The target is ribonuclease HII from Lactobacillales, an enzyme that cuts the RNA strand of RNA-DNA hybrids. The chain modeled here may be one domain of it.

Target sequence: MKTESIQQIKAELATINTREDKRIKLWQADERNGVQQALAQWDRKLQRHEKEVALFEEMQQFENSARAQGHRLIVGIDEVGRGPLAGPVVAAAVILPENFQLLGVNDSKKLSAKKRDELYDEIQNQAISIGIGMVDHNKIDEINIYQASKLAMGIALEDLCFIPDYLLIDAMKLDVKIPQESIIKGDARSVSIAAASIVAKVIRDRLMEDYGKMYPGYGFEKNAGYGTKEHLLGLQKQGICTIHRKTFAPIKDMC

The binder is a 63-residue minibinder, and this is the starting design.

Starting design: MTKKEKLIARFLPKFLKAYDYYYKRGEEDIFEKYFSEKLEFHGFTDEEIEKYLNFIKEEYEKQ

Backbone model:
Amino acid sequence: MKTESIQQIKAELATINTREDKRIKLWQADERNGVQQALAQWDRKLQRHEKEVALFEEMQQFENSARAQGHRLIVGIDEVGRGPLAGPVVAAAVILPENFQLLGVNDSKKLSAKKRDELYDEIQNQAISIGIGMVDHNKIDEINIYQASKLAMGIALEDLCFIPDYLLIDAMKLDVKIPQESIIKGDARSVSIAAASIVAKVIRDRLMEDYGKMYPGYGFEKNAGYGTKEHLLGLQKQGICTIHRKTFAPIKDMC
Amino acid sequence: MTKKEKLIARFLPKFLKAYDYYYKRGEEDIFEKYFSEKLEFHGFTDEEIEKYLNFIKEEYEKQ
């Protein structure tokens, strides 16, 4: 029987997604340290994958429950941008198909920017519809951030151009007659809310990068308008700019 | 373009996708009711609603 090189074994391991492959048992008996190291690395990668699959299955619980009640067009809703000192609040409403399959969809804040962009593109490819709502700093100052967030979510719903059957909303209820469920930490617990979280985050971050070019010196391209040290230093050196939320501390104390 | 024409152009891809969804399920009447109510909310007349509903159906058939 021909003995495989460690590089050949690594190449074959990259294609194996189950511990049931007969080659795994064969290599487990291999005396070479390089083979055992390759198996350990492969096993750690497989464990991470298995955890992603399990999380994805768990995150469908609310959608599965809504479907069991006869609902078909189930909407996940989330917003981003309540905390920043500048820029809009952005909400996304996402309708996913029943056969939606995308591992790694979870809380947008836990994802790298690269991974978030990849998931964003795939969500756009698979979603039945995506609606976006934005409420700018002037309206936030007028009606407060809580009401602005609700308004953004309502705009996102209208932007879907579909008739929603059921709403899954991250820690909020809307004043609509559509059946709905407010889910605490919903972006970590519902795949639909997680998808909405990713969409809203990507859109808002890209907008704030553009604002960083328009209003340099606050670090918007990195901090997305949050009150980081760089942002506060920029405020101290050059004052407020057009998109600052004048009712938010410390901005309100500078007016 | 008029404000109404801009609204139709903005929503056209989503209207086509929604029409496809309901049409394939034998629920074209549900889409038509929704479309009419949405356009009515935005100030469209019954004549305009009929015109744009026919436009959506025609655009769908081109696909």
């Amino acid at each position: 029987m021909k003995t495989e090189s460690i590089q050949q074994i690594k190449a074959e391991l990259a294609t194996i997604n189950t511990r049931e492959d007969k080659r795994i048992k064969l290599w487990q008996a291999d005396e070479r340290n390089g083979v055992q190291q390759a198996l350990a690395q492969w096993d750690r990668k497989l464990q991470r994958h298995e955890k992603e699959v399990a999380l994805f299955e768990e995150m469908q619980q609310f959608e599965n429950s809504a479907r069991a009640q006869g609902h078909r067009l189930i909407v996940g809703i989330d917003e981003v941008g309540r905390g920043p000192l500048a820029g809009p609040v952005v909400a996304a409403a996402v309708i996913l198909p029943e056969n939606f399959q995308l591992l790694g969809v979870n809380d947008s804040k836990k994802l790298s920017a690269k991974k978030r962009d990849e998931l964003y593109d795939e969500i756009q490819n698979q979603a039945i519809s995506i609606g976006i709502g934005m409420v700018d700093h002037n309206k936030i100052d007028e009606i407060n951030i809580y009401q602005a967030s609700k308004l953004a979510m309502g705009i996102a719903l209208e932007d879907l151009c579909f008739i929603p059957d059921y709403l899954l909303i991250d820690a909020m209820k809307l004043d609509v007659k559509i059946p709905q469920e407010s889910i605490i930490k919903g972006d970590a617990r519902s795949v639909s809310i997680a998808a909405a979280s990713i969409v809203a985050k990507v859109i808002r971050d890209r907008l704030m990068e553009d604002y960083g070019k328009m209003y340099p010196g606050y670090g918007f391209e990195k901090n997305a308008g949050y009150g980081t040290k760089e942002h506060l230093l920029g405020l101290q050196k050059q004052g407020i700019c057009t998109i600052h939320r004048k009712t938010f501390a410390p901005i309100k104390d500078m007016c | 373009m008029t404000k109404k024409e801009k609204l139709i152009a903005r929503f056209l891809p989503k209207f086509l996708k929604a029409y496809d969804y309901y049409y394939k399920r034998g629920e074209e009447d549900i889409f038509e009711k929704y479309f009419s109510e949405k356009l009515e909310f935005h100030g469209f007349t019954d004549e305009e609603i009929e015109k744009y509903l026919n436009f959506i159906k025609e655009e769908y058939e081109k696909q």

Both the structures and the binding outcomes below are computed, and no experiment has tested them.

In the starting model, two binder helices cover a patch built around the target's loop residues Leu160, Cys161, Phe162 and Ile163. On helix 1, Arg10 and Lys14 form salt bridges with target Asp159, Phe11 and Phe15 rest against Cys161, and Ala18 sits against Phe162. Lys17 hydrogen-bonds to the backbone of Ala127 and Ile128, while Tyr21 covers Leu73 and Phe162. On helix 2, Tyr34 meets Cys161 and Ile163, and Lys38 and His42 both reach Glu158. Between the helices, Glu27 pairs with target Arg72.

Each variant below is built on the working design, which changes only when a variant is predicted to bind better.

## Variant 1: Phe11Trp + Ala18Arg

For Phe11Trp + Ala18Arg, the model expects binding to fall, and by a large margin. In the working design, Phe11 lies against target Asp159 and Cys161, and Ala18 fits against Phe162. With both mutations in place, the model no longer settles on a trustworthy placement of the binder, so there are no new contacts to read. A likely factor is size: both replacements are bulkier, and arginine also brings a charge to a spot facing an aromatic ring. The pair can't be separated here. The working design stays as it is.

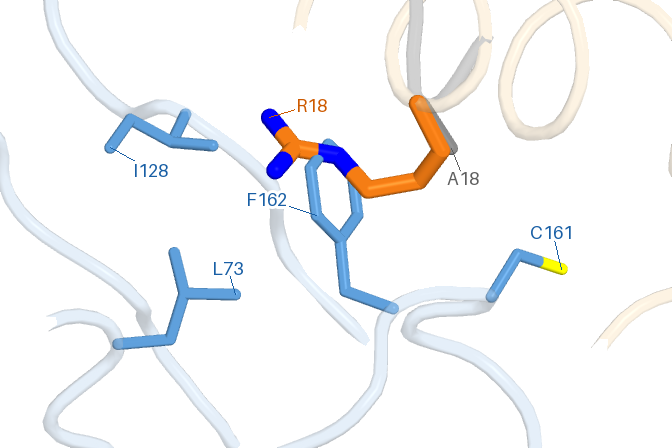
Close-up of Ala18Arg laid onto the earlier design's pose, with the old side chain in gray, the new one in orange and target residues Leu73, Ile128, Cys161 and Phe162 in blue. Dashes in these pictures mark polar contacts in a single prediction; the description keeps to bonds found in a majority of the models.

## Variant 2: Ala18Arg + His42Arg

If you make Ala18Arg + His42Arg in this binder, predicted binding to the target goes down, again by a lot. Ala18 is the small helix 1 residue against target Phe162, and His42, on helix 2, hydrogen-bonds to Glu158. The model loses its reliable placement here too. Arginine at 42 could in principle pair with the acidic Glu158, so the large, charged side chain at 18 is the more likely problem, though this variant doesn't isolate it. Neither mutation is kept.

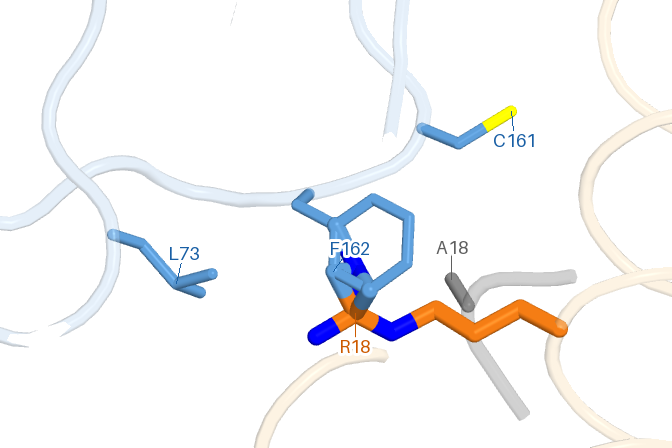
Close-up of Ala18Arg, with target residues Leu73, Cys161 and Phe162.

## Variant 3: Ala18Trp + Lys38Arg

Here Ala18Trp + Lys38Arg lowers predicted binding sharply, even though the model places the complex with confidence. Trp18 touches more of the target than Ala18 did: Pro97, Ile128 and Phe162, plus a hydrogen bond to the backbone of Ile128. Arg38 gives up the salt bridge Lys38 made with Glu158, but it hydrogen-bonds to the backbone of Glu158 and Leu160 and lies along Cys161, Phe162 and Ile163.

The binder shifts to allow this, and Lys14 loses its salt bridge with Asp159. One plausible reading is that the bulk of tryptophan costs more than its added contacts return. The working design is unchanged.

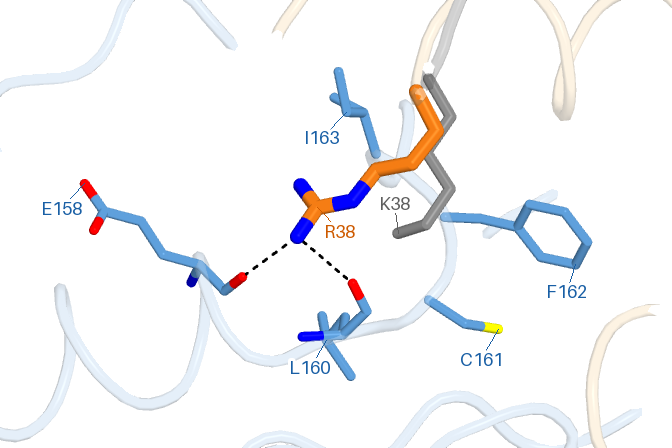
Close-up of Lys38Arg, with the old binder laid onto the new pose and target residues Glu158, Leu160, Cys161, Phe162 and Ile163.

## Variant 4: Phe15Met + Lys38Gln

According to the prediction, Phe15Met + Lys38Gln makes the binder no better or worse at holding the target. Met15 still rests against Cys161, as Phe15 did. Gln38 loses the salt bridge and backbone hydrogen bond that Lys38 had at Glu158, but it hydrogen-bonds to the backbone of Leu160 and Cys161 and also touches Phe162.

The pose shifts, and Tyr21 comes away from Leu73 and Phe162 while Phe11 gains Leu160. The level result probably reflects like replacing like: one nonpolar side chain for another, and one hydrogen-bonding side chain for another. With no gain, the pair is not carried forward.

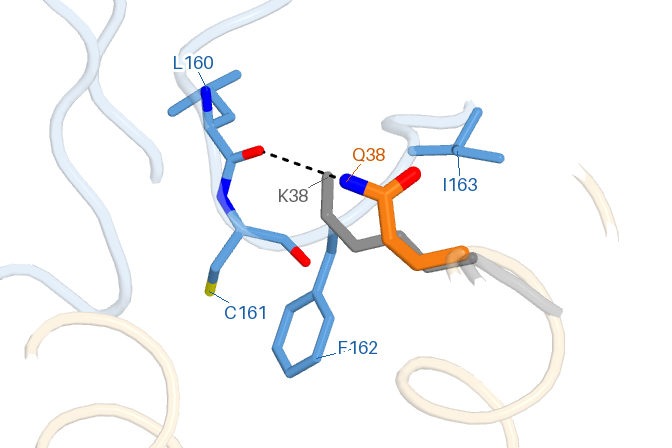
Close-up of Lys38Gln, with the old binder laid onto the new pose and target residues Leu160, Cys161, Phe162 and Ile163.

## Variant 5: Phe11Arg + Lys14Phe

Mutant Phe11Arg + Lys14Phe; the target binding is predicted to be strongly diminished. These neighbors on helix 1 share Asp159 and Cys161. Phe11 touches both, while Lys14 makes the salt bridge with Asp159 and hydrogen-bonds to the backbone of Asp159 and Ile130. After the mutations, the model has no dependable placement to show. Phenylalanine has no charge to offer Asp159, which may explain part of the loss, and the new arginine at 11 evidently doesn't make up for it. The working design stands.

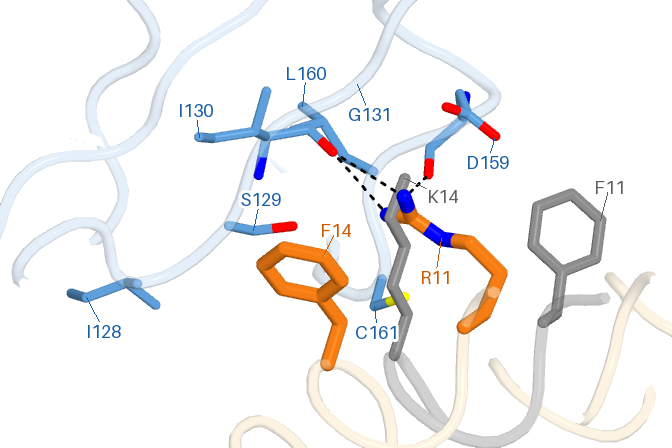
Close-up of Phe11Arg and Lys14Phe, with target residues Ile128, Ser129, Ile130, Gly131, Asp159, Leu160 and Cys161.

## Variant 6: Lys14Val + Ala18Trp

The Lys14Val + Ala18Trp variant is a drop; it is predicted to bind the target far worse. Lys14 is the charged partner of target Asp159, and Ala18 is the small residue against Phe162. The placement becomes unreliable, so nothing can be said about where Val14 or Trp18 ends up. Valine can't replace lysine's charge, and tryptophan is again far larger than alanine. Either change could contribute, and the variant doesn't say which matters more. Both are set aside.

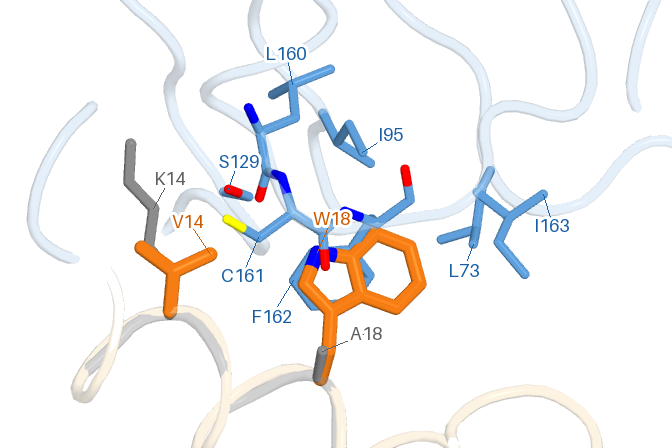
Close-up of Lys14Val and Ala18Trp laid onto the earlier design's pose, with target residues Leu73, Ile95, Ser129, Leu160, Cys161, Phe162 and Ile163.

## Variant 7: Tyr21Asp + Glu27Pro

For Tyr21Asp + Glu27Pro, the model expects binding to hold at about the same level. On paper the pair gives up a good deal. Tyr21 covers Leu73 and Phe162, whereas Asp21 only grazes Ala127 and Ile128. Glu27 makes a salt bridge with target Arg72, and Pro27 makes no lasting contact.

The pose shifts, and other residues pick up contacts: Phe11 reaches Leu160, Tyr22 reaches Ile128, and Lys17 hydrogen-bonds to the backbone of Asn125. Those gains may offset the losses. The working design keeps Tyr21 and Glu27.

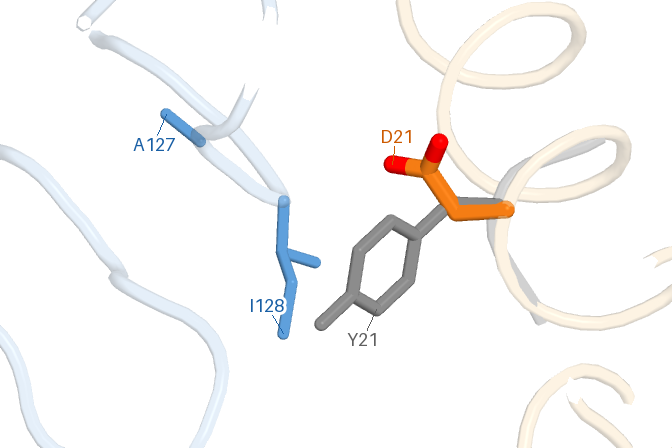
Close-up of Tyr21Asp, with the old binder laid onto the new pose and target residues Ala127 and Ile128.

## Variant 8: Phe11Leu + Lys14Leu

If you make Phe11Leu + Lys14Leu in this binder, predicted binding to the target goes down clearly. Both leucines still rest against Cys161, but that is all they do. Phe11's contact with Asp159 is gone, as are Lys14's salt bridge with Asp159 and its hydrogen bonds to the backbone of Asp159 and Ile130. On helix 2, His42 also lets go of Glu158. The likely reason is that an uncharged leucine can't answer the negative charge of Asp159. The mutations are dropped.

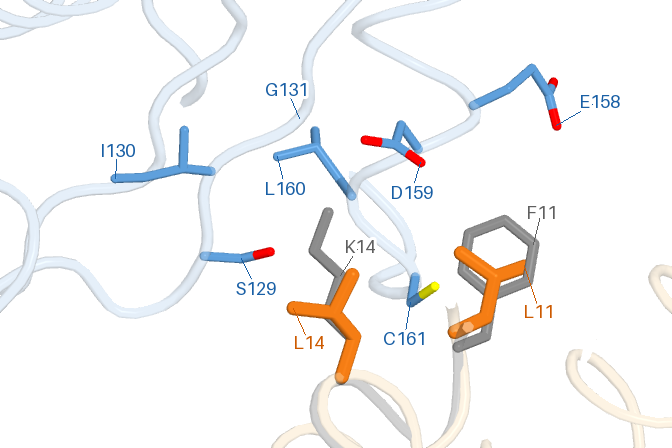
Close-up of Phe11Leu and Lys14Leu, with target residues Ser129, Ile130, Gly131, Glu158, Asp159, Leu160 and Cys161.

## Variant 9: Ala18Trp + Tyr34Met

Here Ala18Trp + Tyr34Met lowers predicted binding by a large amount. As in variant 3, Trp18 is well occupied, touching Ala127, Ile128 and Phe162 and hydrogen-bonding to the backbone of Ile128. Met34 leaves Cys161 and Ile163, where Tyr34 sat, for Leu73 and Phe162.

The binder moves, Lys14 loses its salt bridge with Asp159, and Lys17 loses its hydrogen bonds to the backbone of Ala127 and Ile128. The loss of those polar contacts may outweigh the new nonpolar ones. The working design is still the starting one.

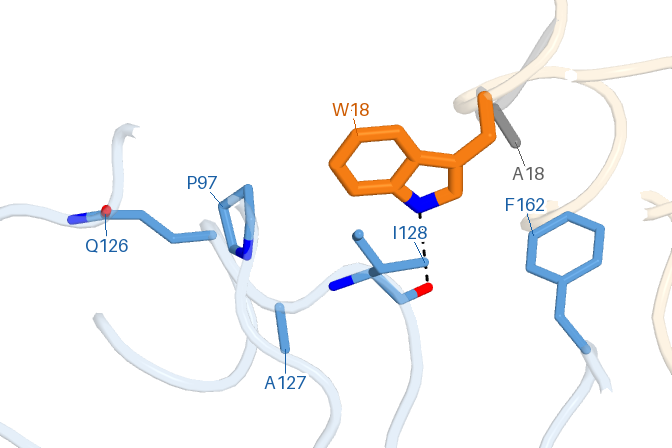
Close-up of Ala18Trp, with the old binder laid onto the new pose and target residues Pro97, Gln126, Ala127, Ile128 and Phe162.

## Variant 10: Pro13Glu + Tyr34Phe

According to the prediction, Pro13Glu + Tyr34Phe leaves the binder about as good at holding the target as before. Position 13 makes no lasting contact with either side chain. Phe34 keeps Tyr34's places against Cys161 and Ile163 and adds Phe162. Against that, Lys17 loses its hydrogen bonds to the backbone of Ala127 and Ile128. Phenylalanine keeps the aromatic ring and drops only the hydroxyl, which fits with position 34 staying in place. The pair is not adopted.

## Variant 11: Tyr21Leu + Tyr34Trp

Mutant Tyr21Leu + Tyr34Trp; the target binding is predicted to be greatly diminished. Tyr21 covers Leu73 and Phe162 from helix 1, and Tyr34 sits against Cys161 and Ile163 from helix 2. With both changed, the model can't place the binder reliably. Tryptophan is larger than tyrosine and may crowd the loop, but Tyr21Leu also removes an aromatic ring, and the two effects can't be told apart. Both tyrosines stay.

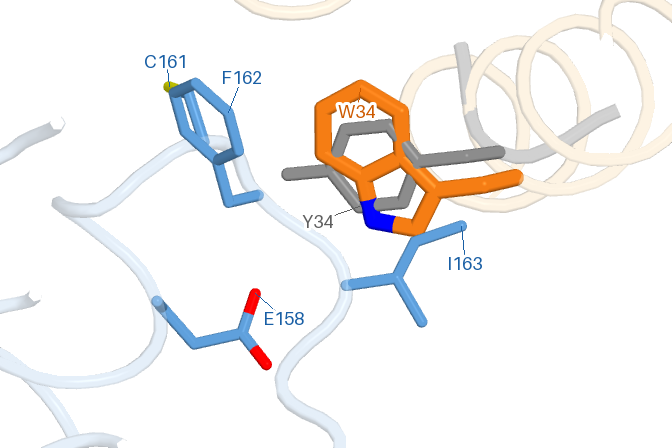
Close-up of Tyr34Trp, with target residues Glu158, Cys161, Phe162 and Ile163.

## Variant 12: Tyr34Phe + Phe41Tyr

The Tyr34Phe + Phe41Tyr variant is a keeper; it is predicted to bind the target better. Phe34 again touches Cys161, Phe162 and Ile163. Position 41, further along helix 2, has no lasting contact before or after. Elsewhere Tyr22 gains Ile163 and Phe11 loses Asp159.

Tyr34Phe also appears in variant 10 without a gain, so it can't simply be given the credit, and the contacts don't show what Tyr41 adds. Both mutations join the working design.

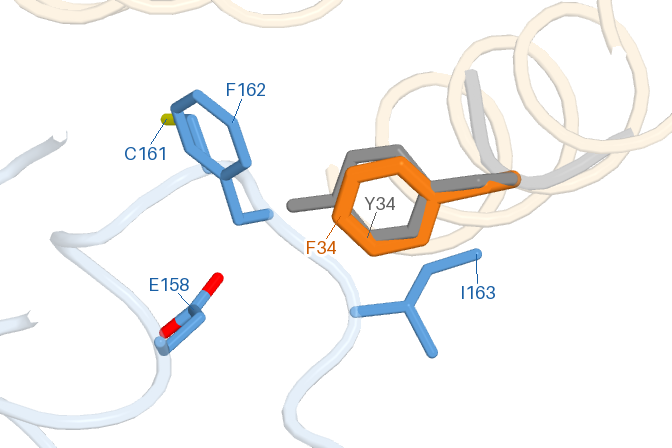
Close-up of Tyr34Phe, with target residues Glu158, Cys161, Phe162 and Ile163.

## Variant 13: Lys14Asp + Lys17Ile

For Lys14Asp + Lys17Ile, the model expects binding to hold roughly steady against the new working design. That is surprising, because Asp14 puts a negative charge where lysine paired with Asp159. It hydrogen-bonds with Ser129 instead and still touches Cys161. Ile17 only skims Ala127 and Ile128, without Lys17's backbone hydrogen bonds.

The pose shifts. Phe11 gains Asp159 and Leu160, and Phe15 gains Phe162, while Tyr21 loses Leu73 and Phe162. These gains may compensate, but the contacts don't fully explain the result. Lys14 and Lys17 stay.

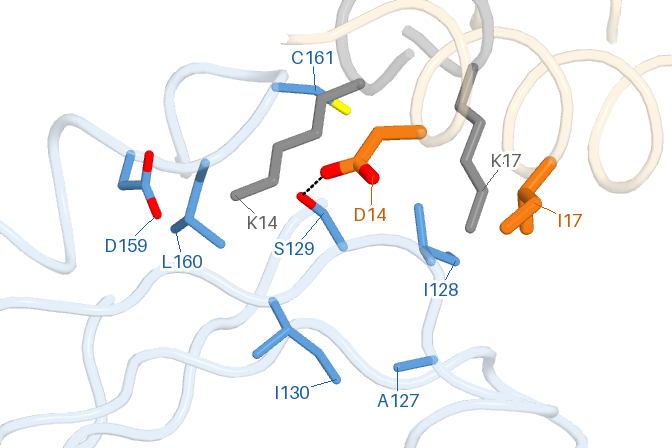
Close-up of Lys14Asp and Lys17Ile, with target residues Ala127, Ile128, Ser129, Ile130, Asp159, Leu160 and Cys161.

## Variant 14: Lys33Arg + Glu37Gln

If you make Lys33Arg + Glu37Gln in this binder, predicted binding to the target goes up. The new side chains do little themselves. Arg33 comes near target Arg72, a pairing of like charges that should not help, and Gln37 only brushes Ile163.

The larger changes are elsewhere. As the pose shifts, Phe11 gains Asp159 and Leu160, and Lys17 hydrogen-bonds to the backbone of Gln124. Lys17 and Tyr21 both leave Phe162. The direct contacts don't explain the gain. Both mutations are carried forward, alongside Phe34 and Tyr41.

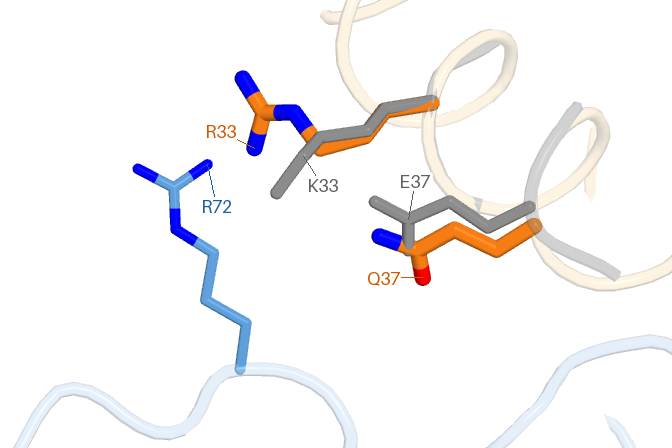
Close-up of Lys33Arg and Glu37Gln, with the old binder laid onto the new pose and target residue Arg72.

## Variant 15: Tyr21Phe + Lys38Leu

Here Tyr21Phe + Lys38Leu lowers predicted binding clearly. Phe21 keeps the contacts Tyr21 has in the current working design, with Pro97 and Ile128. Position 38 changes more: Lys38 hydrogen-bonds to the backbone of Glu158 and Leu160 and lies along Cys161, Phe162 and Ile163, while Leu38 keeps only Cys161. Nearby, Tyr41 loses its contact and hydrogen bond with Glu158. Leucine's side chain can't hydrogen-bond, which probably accounts for much of the loss. The working design keeps Tyr21 and Lys38.

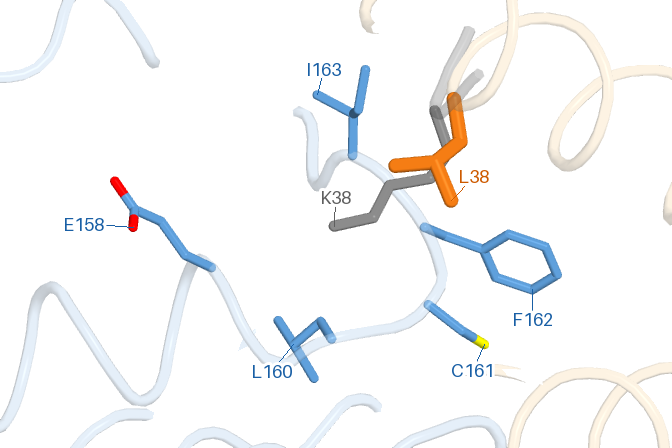
Close-up of Lys38Leu, with target residues Glu158, Leu160, Cys161, Phe162 and Ile163.

## Variant 16: Phe31Leu + Gln37Tyr

According to the prediction, Phe31Leu + Gln37Tyr makes the binder worse at holding the target. Phe31, on helix 2, sits against target Phe162; Leu31 merely comes near Cys161. Tyr37 has no lasting contact. The pose shifts, and Phe11 loses Asp159 and Leu160, although Tyr21 gains Leu73. Leucine is smaller than phenylalanine and has no aromatic ring to set against Phe162, which may be part of the reason. Neither mutation is kept.

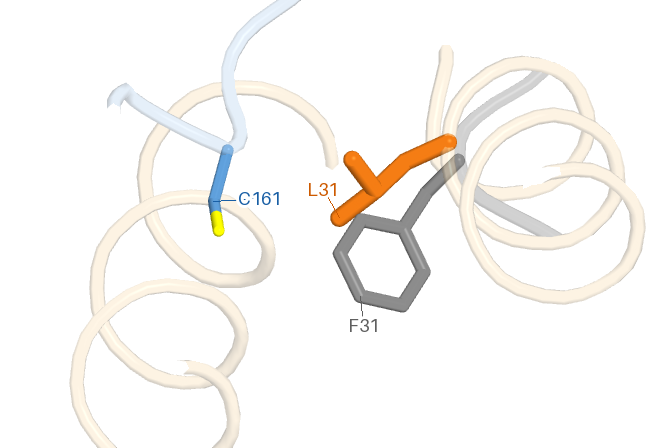
Close-up of Phe31Leu, with the old binder laid onto the new pose and target residue Cys161.

## Variant 17: Arg33Lys + Phe34Asn

Mutant Arg33Lys + Phe34Asn; the target binding is predicted to be preserved. Lys33 no longer sits close to target Arg72, so a like-charge approach disappears. Asn34 holds the same neighbors as Phe34, Leu73 and Phe162, despite being smaller and polar. Relief at 33 might balance a poorer fit at 34, but that is a guess. With no predicted gain, the working design keeps Arg33 and Phe34.

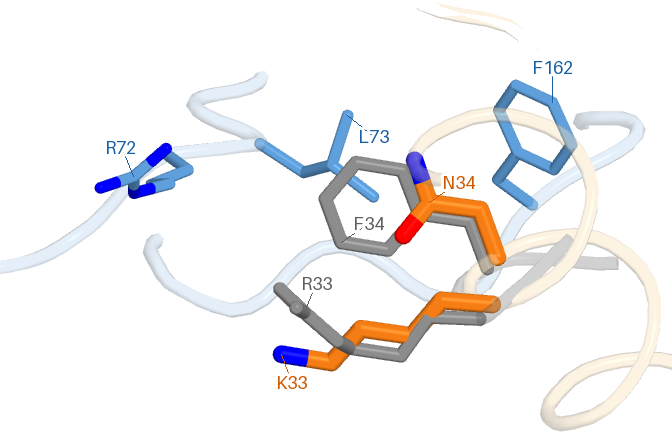
Close-up of Arg33Lys and Phe34Asn, with target residues Arg72, Leu73 and Phe162.

## Variant 18: Tyr21Phe + Ile30Glu

The Tyr21Phe + Ile30Glu variant is a drop; it is predicted to bind the target far worse. Phe21 actually widens its reach, to Arg72, Leu73, Ile128 and Phe162. Glu30 slightly touches Ile163, where Ile30 was just within reach of Arg72. Glu27 regains a salt bridge with Arg72, but Phe11 loses Leu160 and Lys17 loses its hydrogen bonds to the backbone of Gln124 and Asn125. A charged side chain replacing a nonpolar one at 30 is a possible cause. The working design is unchanged.

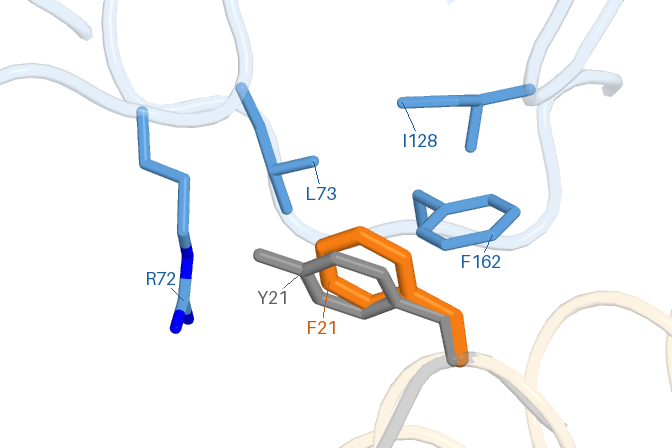
Close-up of Tyr21Phe, with the old binder laid onto the new pose and target residues Arg72, Leu73, Ile128 and Phe162.

## The design that comes out ahead

The best design is variant 14, which carries Lys33Arg, Tyr34Phe, Glu37Gln and Phe41Tyr. It is predicted to bind far better than the starting design.

Final design: MTKKEKLIARFLPKFLKAYDYYYKRGEEDIFERFFSQKLEYHGFTDEEIEKYLNFIKEEYEKQ

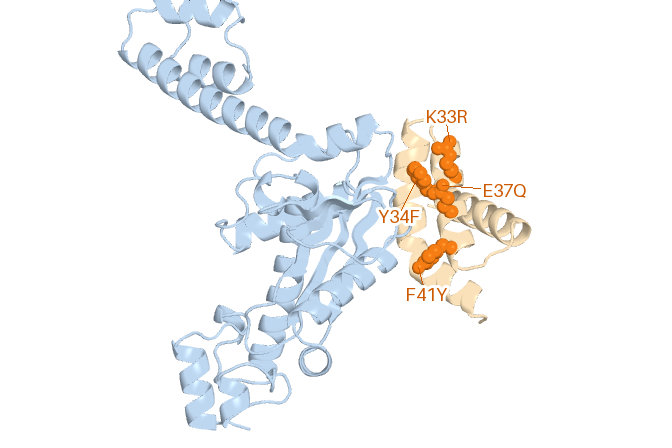
The whole final complex, with the target in pale blue, the binder in pale orange and the side chains that differ from the start as orange spheres.

## What this target wants from a binder

The predictions favor a small residue at position 18, against target Phe162. Arginine and tryptophan there, in five variants with four different partners, always come with a large loss. Every one of those variants carries a second mutation, but the pattern is the most consistent one here.

Near Asp159, they favor a positive charge at 14 and an aromatic side chain at 11. Phenylalanine, valine and leucine at 14 all accompany losses, though aspartate, paired with Lys17Ile, does not. Every replacement tried at 11 also coincides with a loss, always alongside another mutation.

Position 38 should be able to hydrogen-bond to the backbone around Glu158 to Cys161. Glutamine is tolerated and leucine is not, while arginine was tried only beside Ala18Trp. Position 34 accepts phenylalanine and even asparagine, but the variants with tryptophan or methionine do badly. Phenylalanine at 31 looks worth keeping against Phe162, and glutamate at 30 looks risky; each rests on one paired variant.

Some positions are more forgiving or less clear. Methionine at 15 costs nothing in its one trial, and results at 21 depend on the partner mutation. Arg33, Gln37 and Tyr41 belong to the best design, but none has been shown to help alone. Testing them singly would be a sensible next step.